# Interface mutations in a nanobody against a bacterial Hedgehog domain protein

The target was a bacterial Hedgehog N-terminal signalling domain-containing protein, with the sequence: MLRLKAGVKPKGMQPEILLAIIVARDVCQRLGKECVITSLTDGNHSKNSLHYKGKAVDLRTRDMERGEQAMYRDQMKDRLGDDYDVVLEEDHLHVEFDPK

The starting binder was a 125-residue nanobody (VHH): QVQLQESGGGLVQPGGSLRLSCAASGFPFRRYLMSWVRQAPGEGREWVSYISQSGTFTYYADSVKGRFTIARDNVKNTLYLLMDSLKSDDTAVYYCARLDDDYLRFFRLSFYDVWGQGTQVTVSS

Here is the predicted structure of the unmutated complex.
């Protein structure tokens, strides 16, 4: 199951972030967890945040145990490759498209 | 036929080290997350560690973290467990196990679809 948290706005999302979301949905399904998008272009981020350019997405992790969160991060890194930065933060997984 | 075969177990003194190997055959080894699982005498099976398909990411049970190292060689189709600072509590049969590629629920032992026969590790006091 893929869901948007209340207030999340998909406007301005780049195709590369849609790909990241599709991968996240598959990883969550295999973990037996719901995939919940907690931020896209909305929210309160730093001024230069890739969120505001549609190049980042935050994904819920607070309903996961530490090992599940680590698995989520690691599977996302492996599946998306080096053009994406995947960072596990306190209550979400941050994924951004930032090709080198 | 799909097979996993463990080796490298034996008798070791507390504080000692062992290296376990698990030879995989009959399937595309690199496509699977692999785990070590152990079973102490009179106990249920206890998940020990996993390693990701690429070998880049590892995760450990708290009871072995800092002492055990999981590794894989995707060219030789072999899984390893390097065990250091062994304690009597580590005495168990050690199994390598393949996680069904439809799942990432690594704590659920029922999702492991291929198991080896096990290798005995005994840490004598």
């Amino acid at each position: 199951m893929l869901r948007l948290k209340a207030g999340v706005k998909p406007k301005g999302m780049q195709p590369e972030i849609l790909l990241a979301i599709i991968v996240a949905r598959d990883v969550c399904q295999r973990l037996g967890k719901e995939c919940v998008i907690t931020s896209l272009t909305d929210g309160n981020h730093s001024k230069n945040s890739l969120h505001y350019k549609g190049k980042a997405v935050d994904l819920r992790t607070r309903d996961m145990e530490r090992g599940e969160q680590a698995m989520y991060r690691d599977q996302m890194k492996d599946r998306l490759g080096d053009d994406y930065d995947v960072v596990l933060e306190e209550d979400h997984l941050h994924v951004e498209f930032d090709p080198k | 036929q799909v097979q996993l075969q463990e080796s490298g177990g034996g008798l070791v003194q507390p504080g000692g080290s062992l290296r376990l190997s698990c030879a995989a055959s009959g399937f595309p080894f690199r496509r699977y997350l692999m785990s070590w699982v152990r079973q102490a005498p009179g106990e249920g099976r206890e998940w020990v560690s996993y390693i990701s398909q690429s070998g880049t990411f590892t995760y450990y049970a708290d009871s072995v973290k800092g002492r055990f190292t999981i590794a894989r060689d995707n060219v030789k189709n072999t899984l390893y467990l390097l065990m250091d600072s062994l304690k009597s509590d580590d005495t168990a049969v050690y199994y390598c196990a393949r996680l069904d590629d439809d799942y990432l629920r690594f704590f659920r032992l029922s999702f492991y679809d291929v198991w080896g026969q096990g290798t005995q590790v005994t840490v004598s006091s």

The site was largely helical, comprising target Val27, Arg30 and Leu31 and a stretch from Gly67 to Asp78. Binder CDR3 covered the nonpolar surface around target Leu31 and Met71, while CDR2 faced the charged Asp74, Lys77 and Asp78. Residues are numbered sequentially along each chain, without an antibody numbering scheme.

All structures and effects were computed by a prediction model, and real binding may differ. Each trial was compared with the parent sequence, meaning the best design up to that point.

## Trial 1: Arg105Tyr

Arg105 in CDR3 rested against target Leu31. In predicted binding, Arg105Tyr likely tied with the parent sequence, and it was not kept. The tyrosine touched target Leu31, Glu68 and Met71, hydrogen-bonding to Glu68 and the Leu31 backbone. The binder shifted, gaining CDR2 hydrogen bonds to target Asp74 and Asp78, while its Leu33 and Tyr50 left target Met71. These gains and losses may have cancelled.

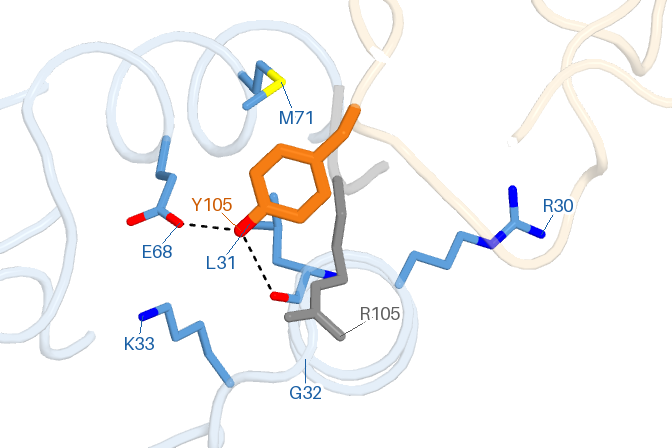
Arg105Tyr near target Leu31, Glu68 and Met71, with the old side chain in gray, the new one in orange and target residues in blue. Throughout, dashed lines are the polar contacts of just the one model drawn; the discussion ignores those that don't recur across predictions.

## Trial 2: Tyr50Trp

Tyr50 in CDR2 lay against target Met71. Per the model, binding after Tyr50Trp moved sharply downward. The variant could not be placed reliably on the target, possibly because the larger indole did not fit against the helix.

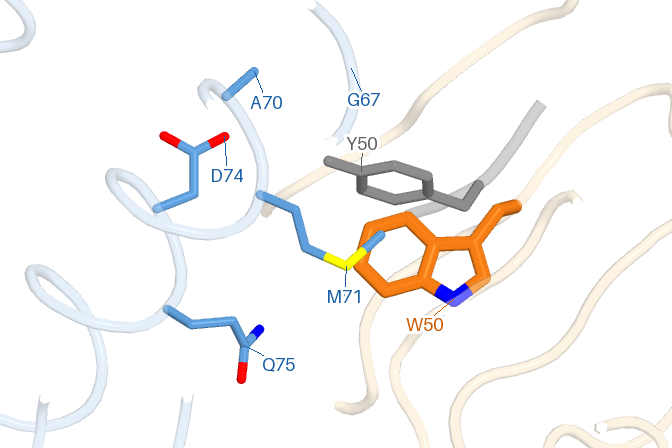
Tyr50Trp beside target Ala70, Met71 and Asp74.

## Trial 3: Tyr103Trp

Tyr103 in CDR3 only grazed target Arg30. Tyr103Trp was predicted to be affinity-preserving, and the parent sequence stood. The tryptophan settled against Arg30, but binder Asp102 lost its salt bridge to that residue, suggesting an even trade.

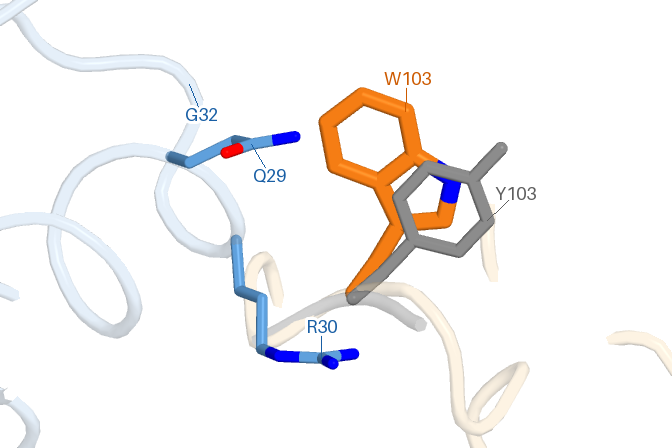
Tyr103Trp with target Gln29, Arg30 and Gly32.

## Trial 4: Ser52Asn/Asp101Trp/Phe107Val

Ser52 in CDR2 made marginal contact with target Asp78. In CDR3, Asp101 formed a backbone hydrogen bond to target Arg30, and Phe107 had no consistent partner. Together, the mutations severely compromised predicted affinity. No dependable complex emerged, and the loss could not be assigned to any one change.

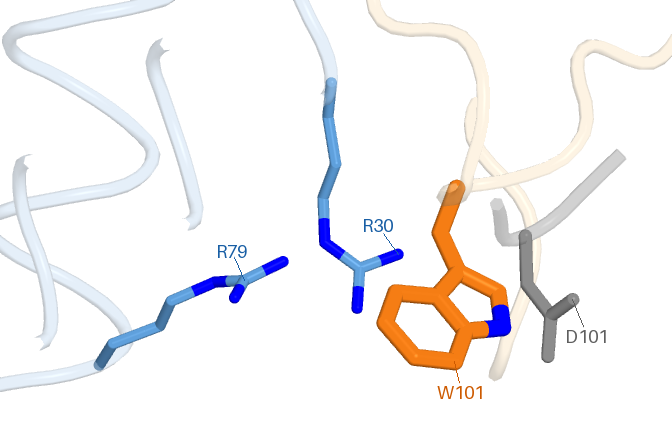
Asp101Trp with target Arg30 and Arg79.

## Trial 5: Tyr59Phe

Tyr59 in CDR2 contacted target Gly67 and Ala70 and hydrogen-bonded to the Gly67 backbone. The computed effect of Tyr59Phe on binding was neutral, and tyrosine was retained. Phenylalanine kept both ring contacts without the hydrogen bond, so the hydroxyl probably contributed little in this pose.

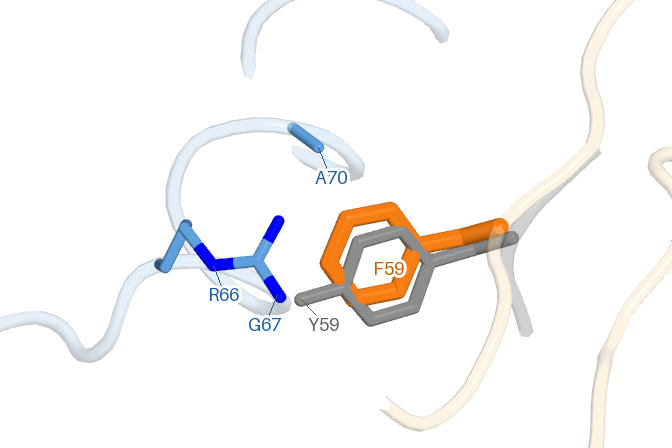
Tyr59Phe next to target Arg66, Gly67 and Ala70.

## Trial 6: Arg105His

Binder Arg105, which leaned on target Leu31, was changed to histidine. Arg105His won on predicted binding by a wide margin and became the parent sequence.

The imidazole contacted target Leu31, Glu68 and Met71 and hydrogen-bonded to Glu68. As the pose shifted, binder Ser52 and the Ser54 backbone gained hydrogen bonds to target Asp78, and Tyr59 gained one to Asp74. Binder Leu33 and Tyr50 moved off target Met71, and Tyr59 off Gly67. A compact ring may have suited this spot, but tyrosine had produced nearly the same contacts without benefit, so contacts alone did not explain the gain.

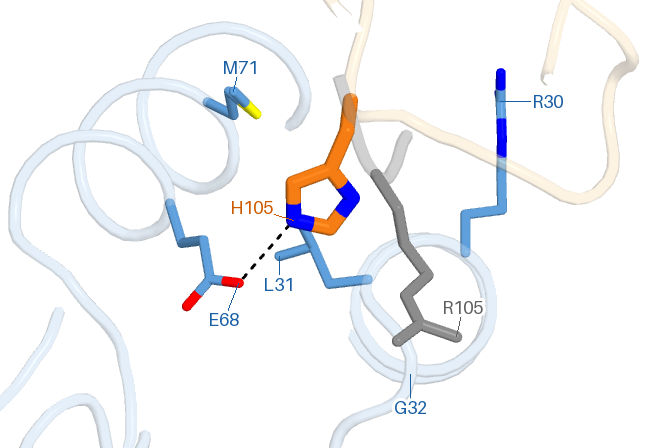
Arg105His among target Leu31, Glu68 and Met71.

## Trial 7: Phe57Val

Phe57 in CDR2 lay across target Asp74, Lys77 and Asp78. After Phe57Val, modelled binding fell far below that of the parent sequence, and the binding mode became uncertain. A short, branched side chain probably could not cover the stretch of helix that the ring had spanned.

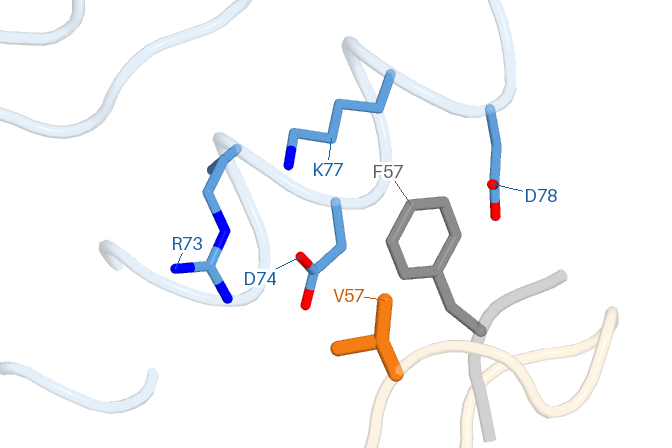
Phe57Val facing target Asp74, Lys77 and Asp78.

## Trial 8: Phe57Glu

The same binder ring over target Asp74, Lys77 and Asp78 was replaced by glutamate. The model classed Phe57Glu as strongly affinity-lowering. Of the three partners, Glu57 kept only Asp74, bringing two negative charges together. Elsewhere, binder Phe107 lost a contact with target Met71, although Tyr59 reached target Ala70 and Leu104 reached Val27. Reduced coverage of the helix plausibly hurt in this background, perhaps compounded by repulsion.

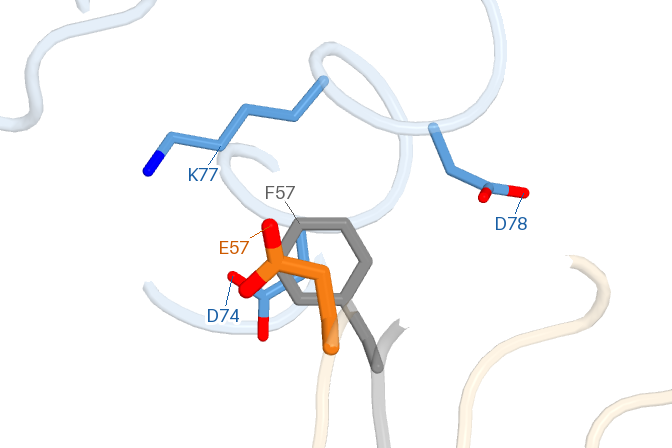
Phe57Glu alongside target Asp74, Lys77 and Asp78.

## Trial 9: Asp102Arg

In the parent sequence, Asp102 of CDR3 now only brushed target Gln29 and Arg30. The Asp102Arg mutation boosted predicted affinity and was carried forward. Arginine touched the same residues just as lightly, leaving the improvement unexplained by direct contacts.

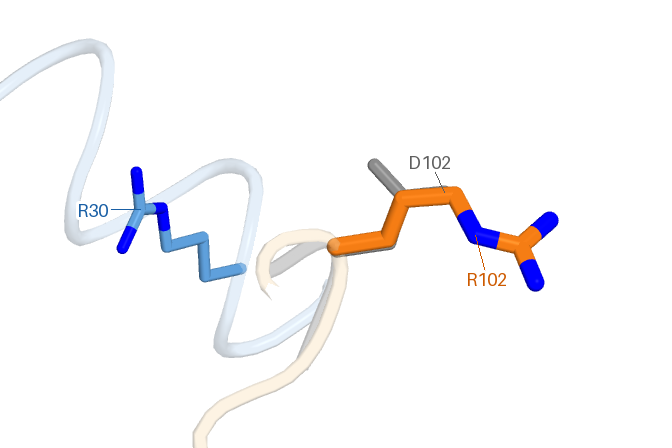
Asp102Arg near target Arg30.

## Trial 10: Ser52Thr/Thr56Arg/Phe57Glu

All three CDR2 residues faced target Asp78: Ser52 hydrogen-bonded to it, Thr56 skimmed it, and Phe57 covered it along with Asp74 and Lys77. The predicted effect on binding was favorable, and all three mutations entered the parent sequence.

Thr52 kept the hydrogen bond and added packing against target Asp74 and Asp78. Arg56 lay along Asp78 and formed a salt bridge with target Asp82, while Glu57 touched Lys77 and the like-charged Asp74. Binder Leu33 and Tyr50 returned to target Met71, and Tyr50 replaced Tyr59 in bonding to Asp74. Binder His105 lost its bond to target Glu68 and its contact with Met71.

Because Phe57Glu alone had fared badly, the changes at 52 and 56 may have compensated for it, with arginine complementing the acidic surface. Neither was tested separately, and the background now also included Arg102.

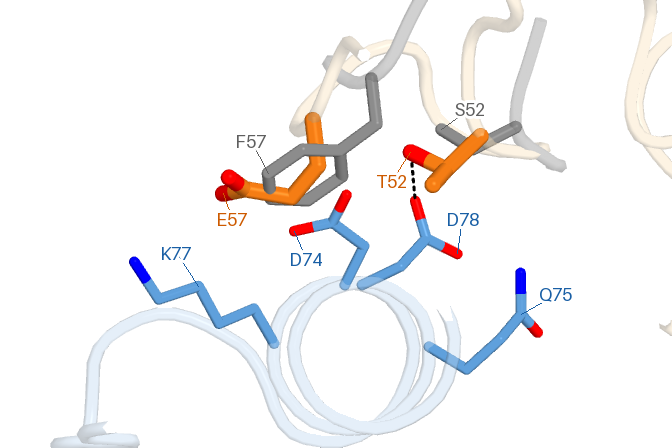
Phe57Glu and Ser52Thr with target Asp74, Gln75, Lys77 and Asp78.

## Trial 11: Leu104Gly

Leu104 in CDR3 nestled among target Val27, Arg30, Leu31, Met71 and Gln75, sharing a main-chain hydrogen bond with Arg30. Against the parent sequence, Leu104Gly lost heavily on predicted binding. Glycine preserved that bond but none of the packing, and binder His105 lost a hydrogen bond to the target Leu31 backbone. A new contact between binder Phe107 and target Gly67 apparently could not make up for the vacated hydrophobic pocket.

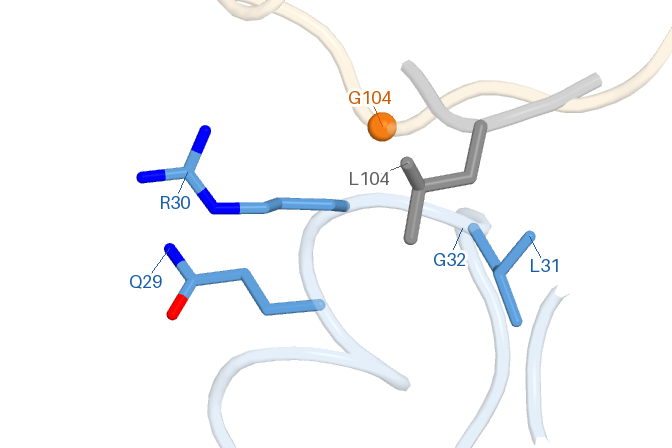
Leu104Gly near target Arg30 and Leu31, with the old binder superimposed on the new pose.

## Trial 12: Thr52Gln

Thr52 in CDR2 sat against target Asp74 and Asp78, hydrogen-bonding to the latter. Per the model, binding dropped steeply after Thr52Gln. No trustworthy pose was obtained. Glutamine may have been too long for a space that had accommodated serine and threonine.

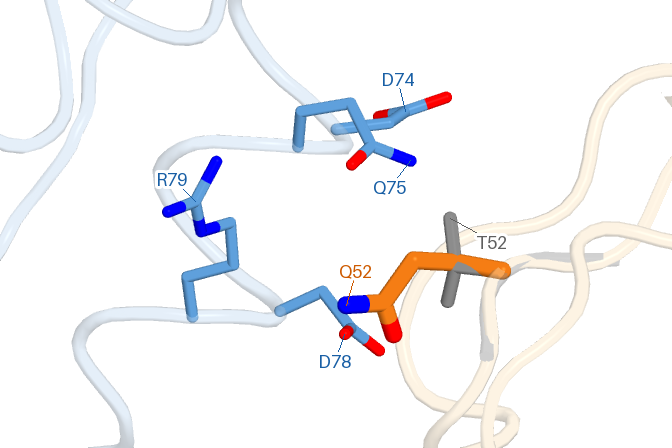
Thr52Gln near target Asp74 and Asp78, with the variant superimposed on the earlier design's pose.

## Trial 13: Leu33Arg

Leu33 in CDR1 made a nonpolar contact with target Met71. Leu33Arg was predicted to be strongly affinity-lowering, and the model did not settle on a complex. A long, charged side chain was presumably hard to accommodate beside the methionine.

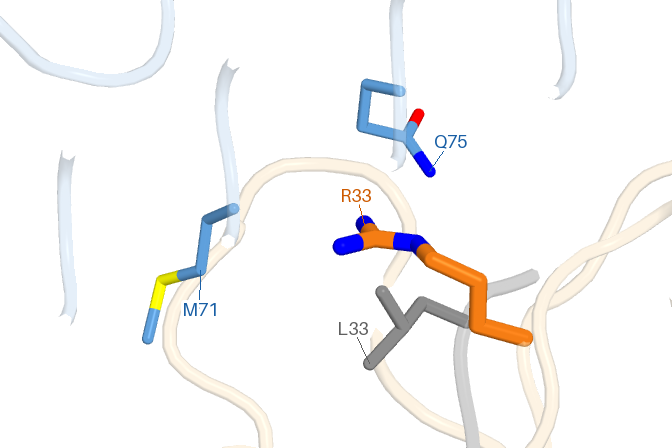
Leu33Arg beside target Met71 and Gln75.

## Trial 14: Thr52Gln/Ser54Asp/Leu104Ile

Binder Thr52 and Ser54 both hydrogen-bonded to target Asp78, and Leu104 filled the pocket between target Leu31 and Met71. The combined mutations greatly compromised expected affinity, leaving no reliable pose. Thr52Gln had been damaging alone and could have accounted for this. Asp54 may also have repelled target Asp78, while the effect of isoleucine remained unknown.

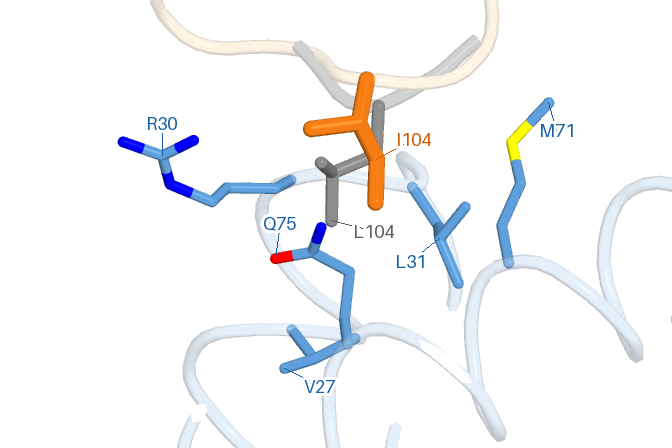
Leu104Ile among target Val27, Arg30, Leu31, Met71 and Gln75.

## Trial 15: Glu57Asn

Glu57 in CDR2 touched target Lys77 and lay close to the negative charge of Asp74. The model's call on Glu57Asn was neutral for binding, so glutamate stayed. Asparagine kept both contacts without the charge, and binder Tyr50 gained a hydrogen bond to the target Ala70 backbone. The charge at position 57 therefore seemed to carry little net cost in this background.

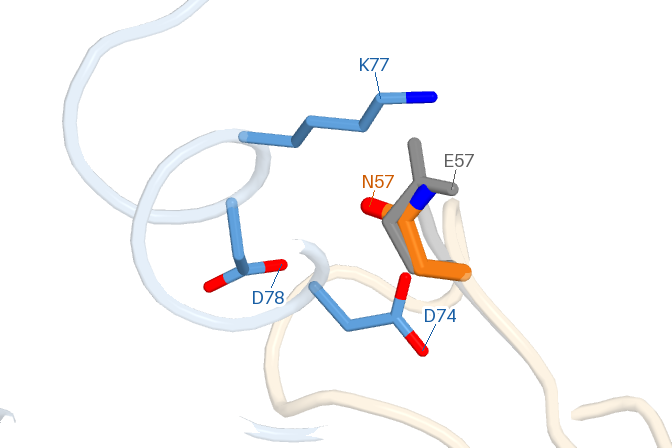
Glu57Asn facing target Asp74, Lys77 and Asp78.

## Trial 16: Tyr50Phe/Ser54Tyr/Glu57Met

In CDR2, Tyr50 contacted target Met71 and hydrogen-bonded to Asp74, Ser54 bonded to target Asp78, and Glu57 touched target Asp74 and Lys77. The variant likely lost to the parent sequence on modelled binding.

Phe50 made no stable contact. Tyr54 lay against target Asp78 and Arg79 but kept only its backbone hydrogen bond, and Met57 retained the partners of glutamate. CDR2 gained further backbone bonds to Asp78, yet binder Arg56 lost its salt bridge to target Asp82, Leu33 left Met71, and Thr52 left Asp74. The missing polar side-chain interactions may have mattered, although no mutation was isolated.

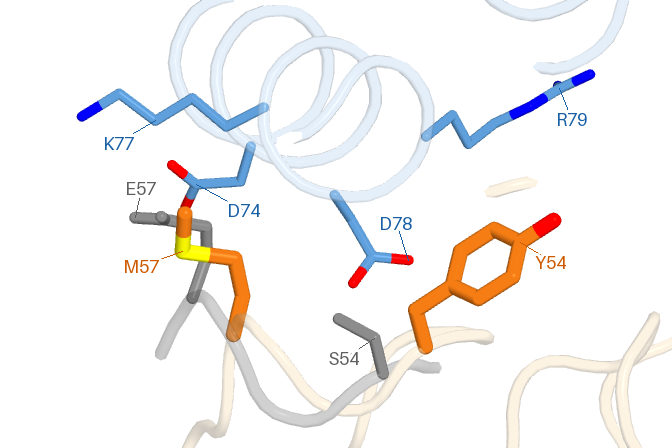
Glu57Met and Ser54Tyr with target Asp74, Lys77, Asp78 and Arg79.

## Trial 17: Leu104His

Binder Leu104, enclosed by target Val27, Arg30, Leu31, Met71 and Gln75, was replaced by histidine. Computed binding moved far downward, and the variant had no well-defined placement. A flat, polar ring was probably a poor match for this largely nonpolar pocket.

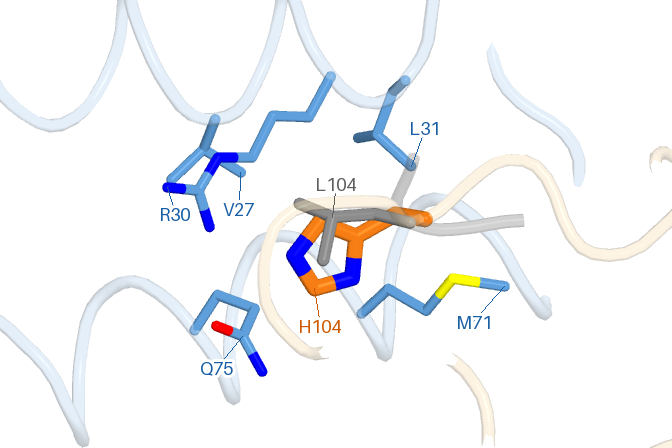
Leu104His among target Val27, Arg30, Leu31, Met71 and Gln75.

## Trial 18: Arg56Lys

Arg56 in CDR2 ran along target Asp78 and paired with Asp82. Arg56Lys was predicted to preserve affinity, and arginine was retained. Lysine kept the salt bridge but not the Asp78 contact, suggesting that a long, positive side chain was sufficient.

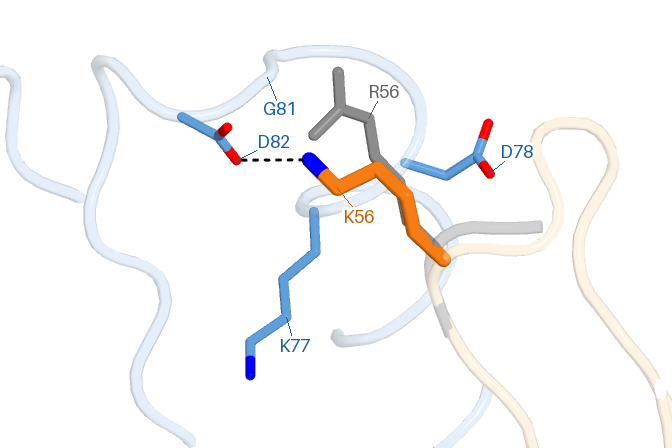
Arg56Lys near target Asp78, Gly81 and Asp82.

## Final design

The best design was the one from trial 10: QVQLQESGGGLVQPGGSLRLSCAASGFPFRRYLMSWVRQAPGEGREWVSYITQSGRETYYADSVKGRFTIARDNVKNTLYLLMDSLKSDDTAVYYCARLDDRYLHFFRLSFYDVWGQGTQVTVSS

It carried Ser52Thr/Thr56Arg/Phe57Glu/Asp102Arg/Arg105His and was predicted to bind far better than the starting nanobody. Its confidently modelled interface also included a salt bridge from framework Asp62 to target Arg66, with binder Phe106 against target Gly67 and Met71 and binder Phe107 against target Glu68.

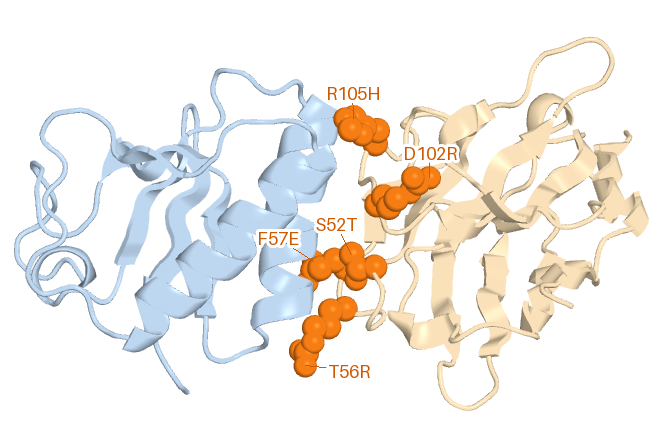
The final complex, with the target in pale blue, the binder in pale orange and side chains that differ from the start as orange spheres.

## What the predictions favored

In CDR3, the predictions favored leucine at 104 to fill the pocket lined by target Val27, Leu31 and Met71, with binder Leu33, Tyr50 and Phe106 also gathered around Met71. Histidine at 105 was much preferred to arginine or tyrosine, and arginine at 102 to aspartate, although contacts explained neither preference fully.

In CDR2, the favored arrangement placed small hydroxyl side chains at 52 and 54 against target Asp78, and arginine or lysine at 56 within reach of target Asp82. Position 57 depended on context. Phenylalanine was far better than valine or glutamate alongside Ser52 and Thr56, whereas glutamate and asparagine served about equally in the final background. Conservative aromatic swaps at binder positions 59 and 103 made little difference where tested.

The predictions argued against glycine or histidine at binder position 104, arginine at 33, tryptophan at 50 and glutamine at 52. Overall, they favored keeping the contacts around target Met71 nonpolar and snug, and meeting the neighboring aspartates with short hydrogen-bond donors and a flexible positive side chain.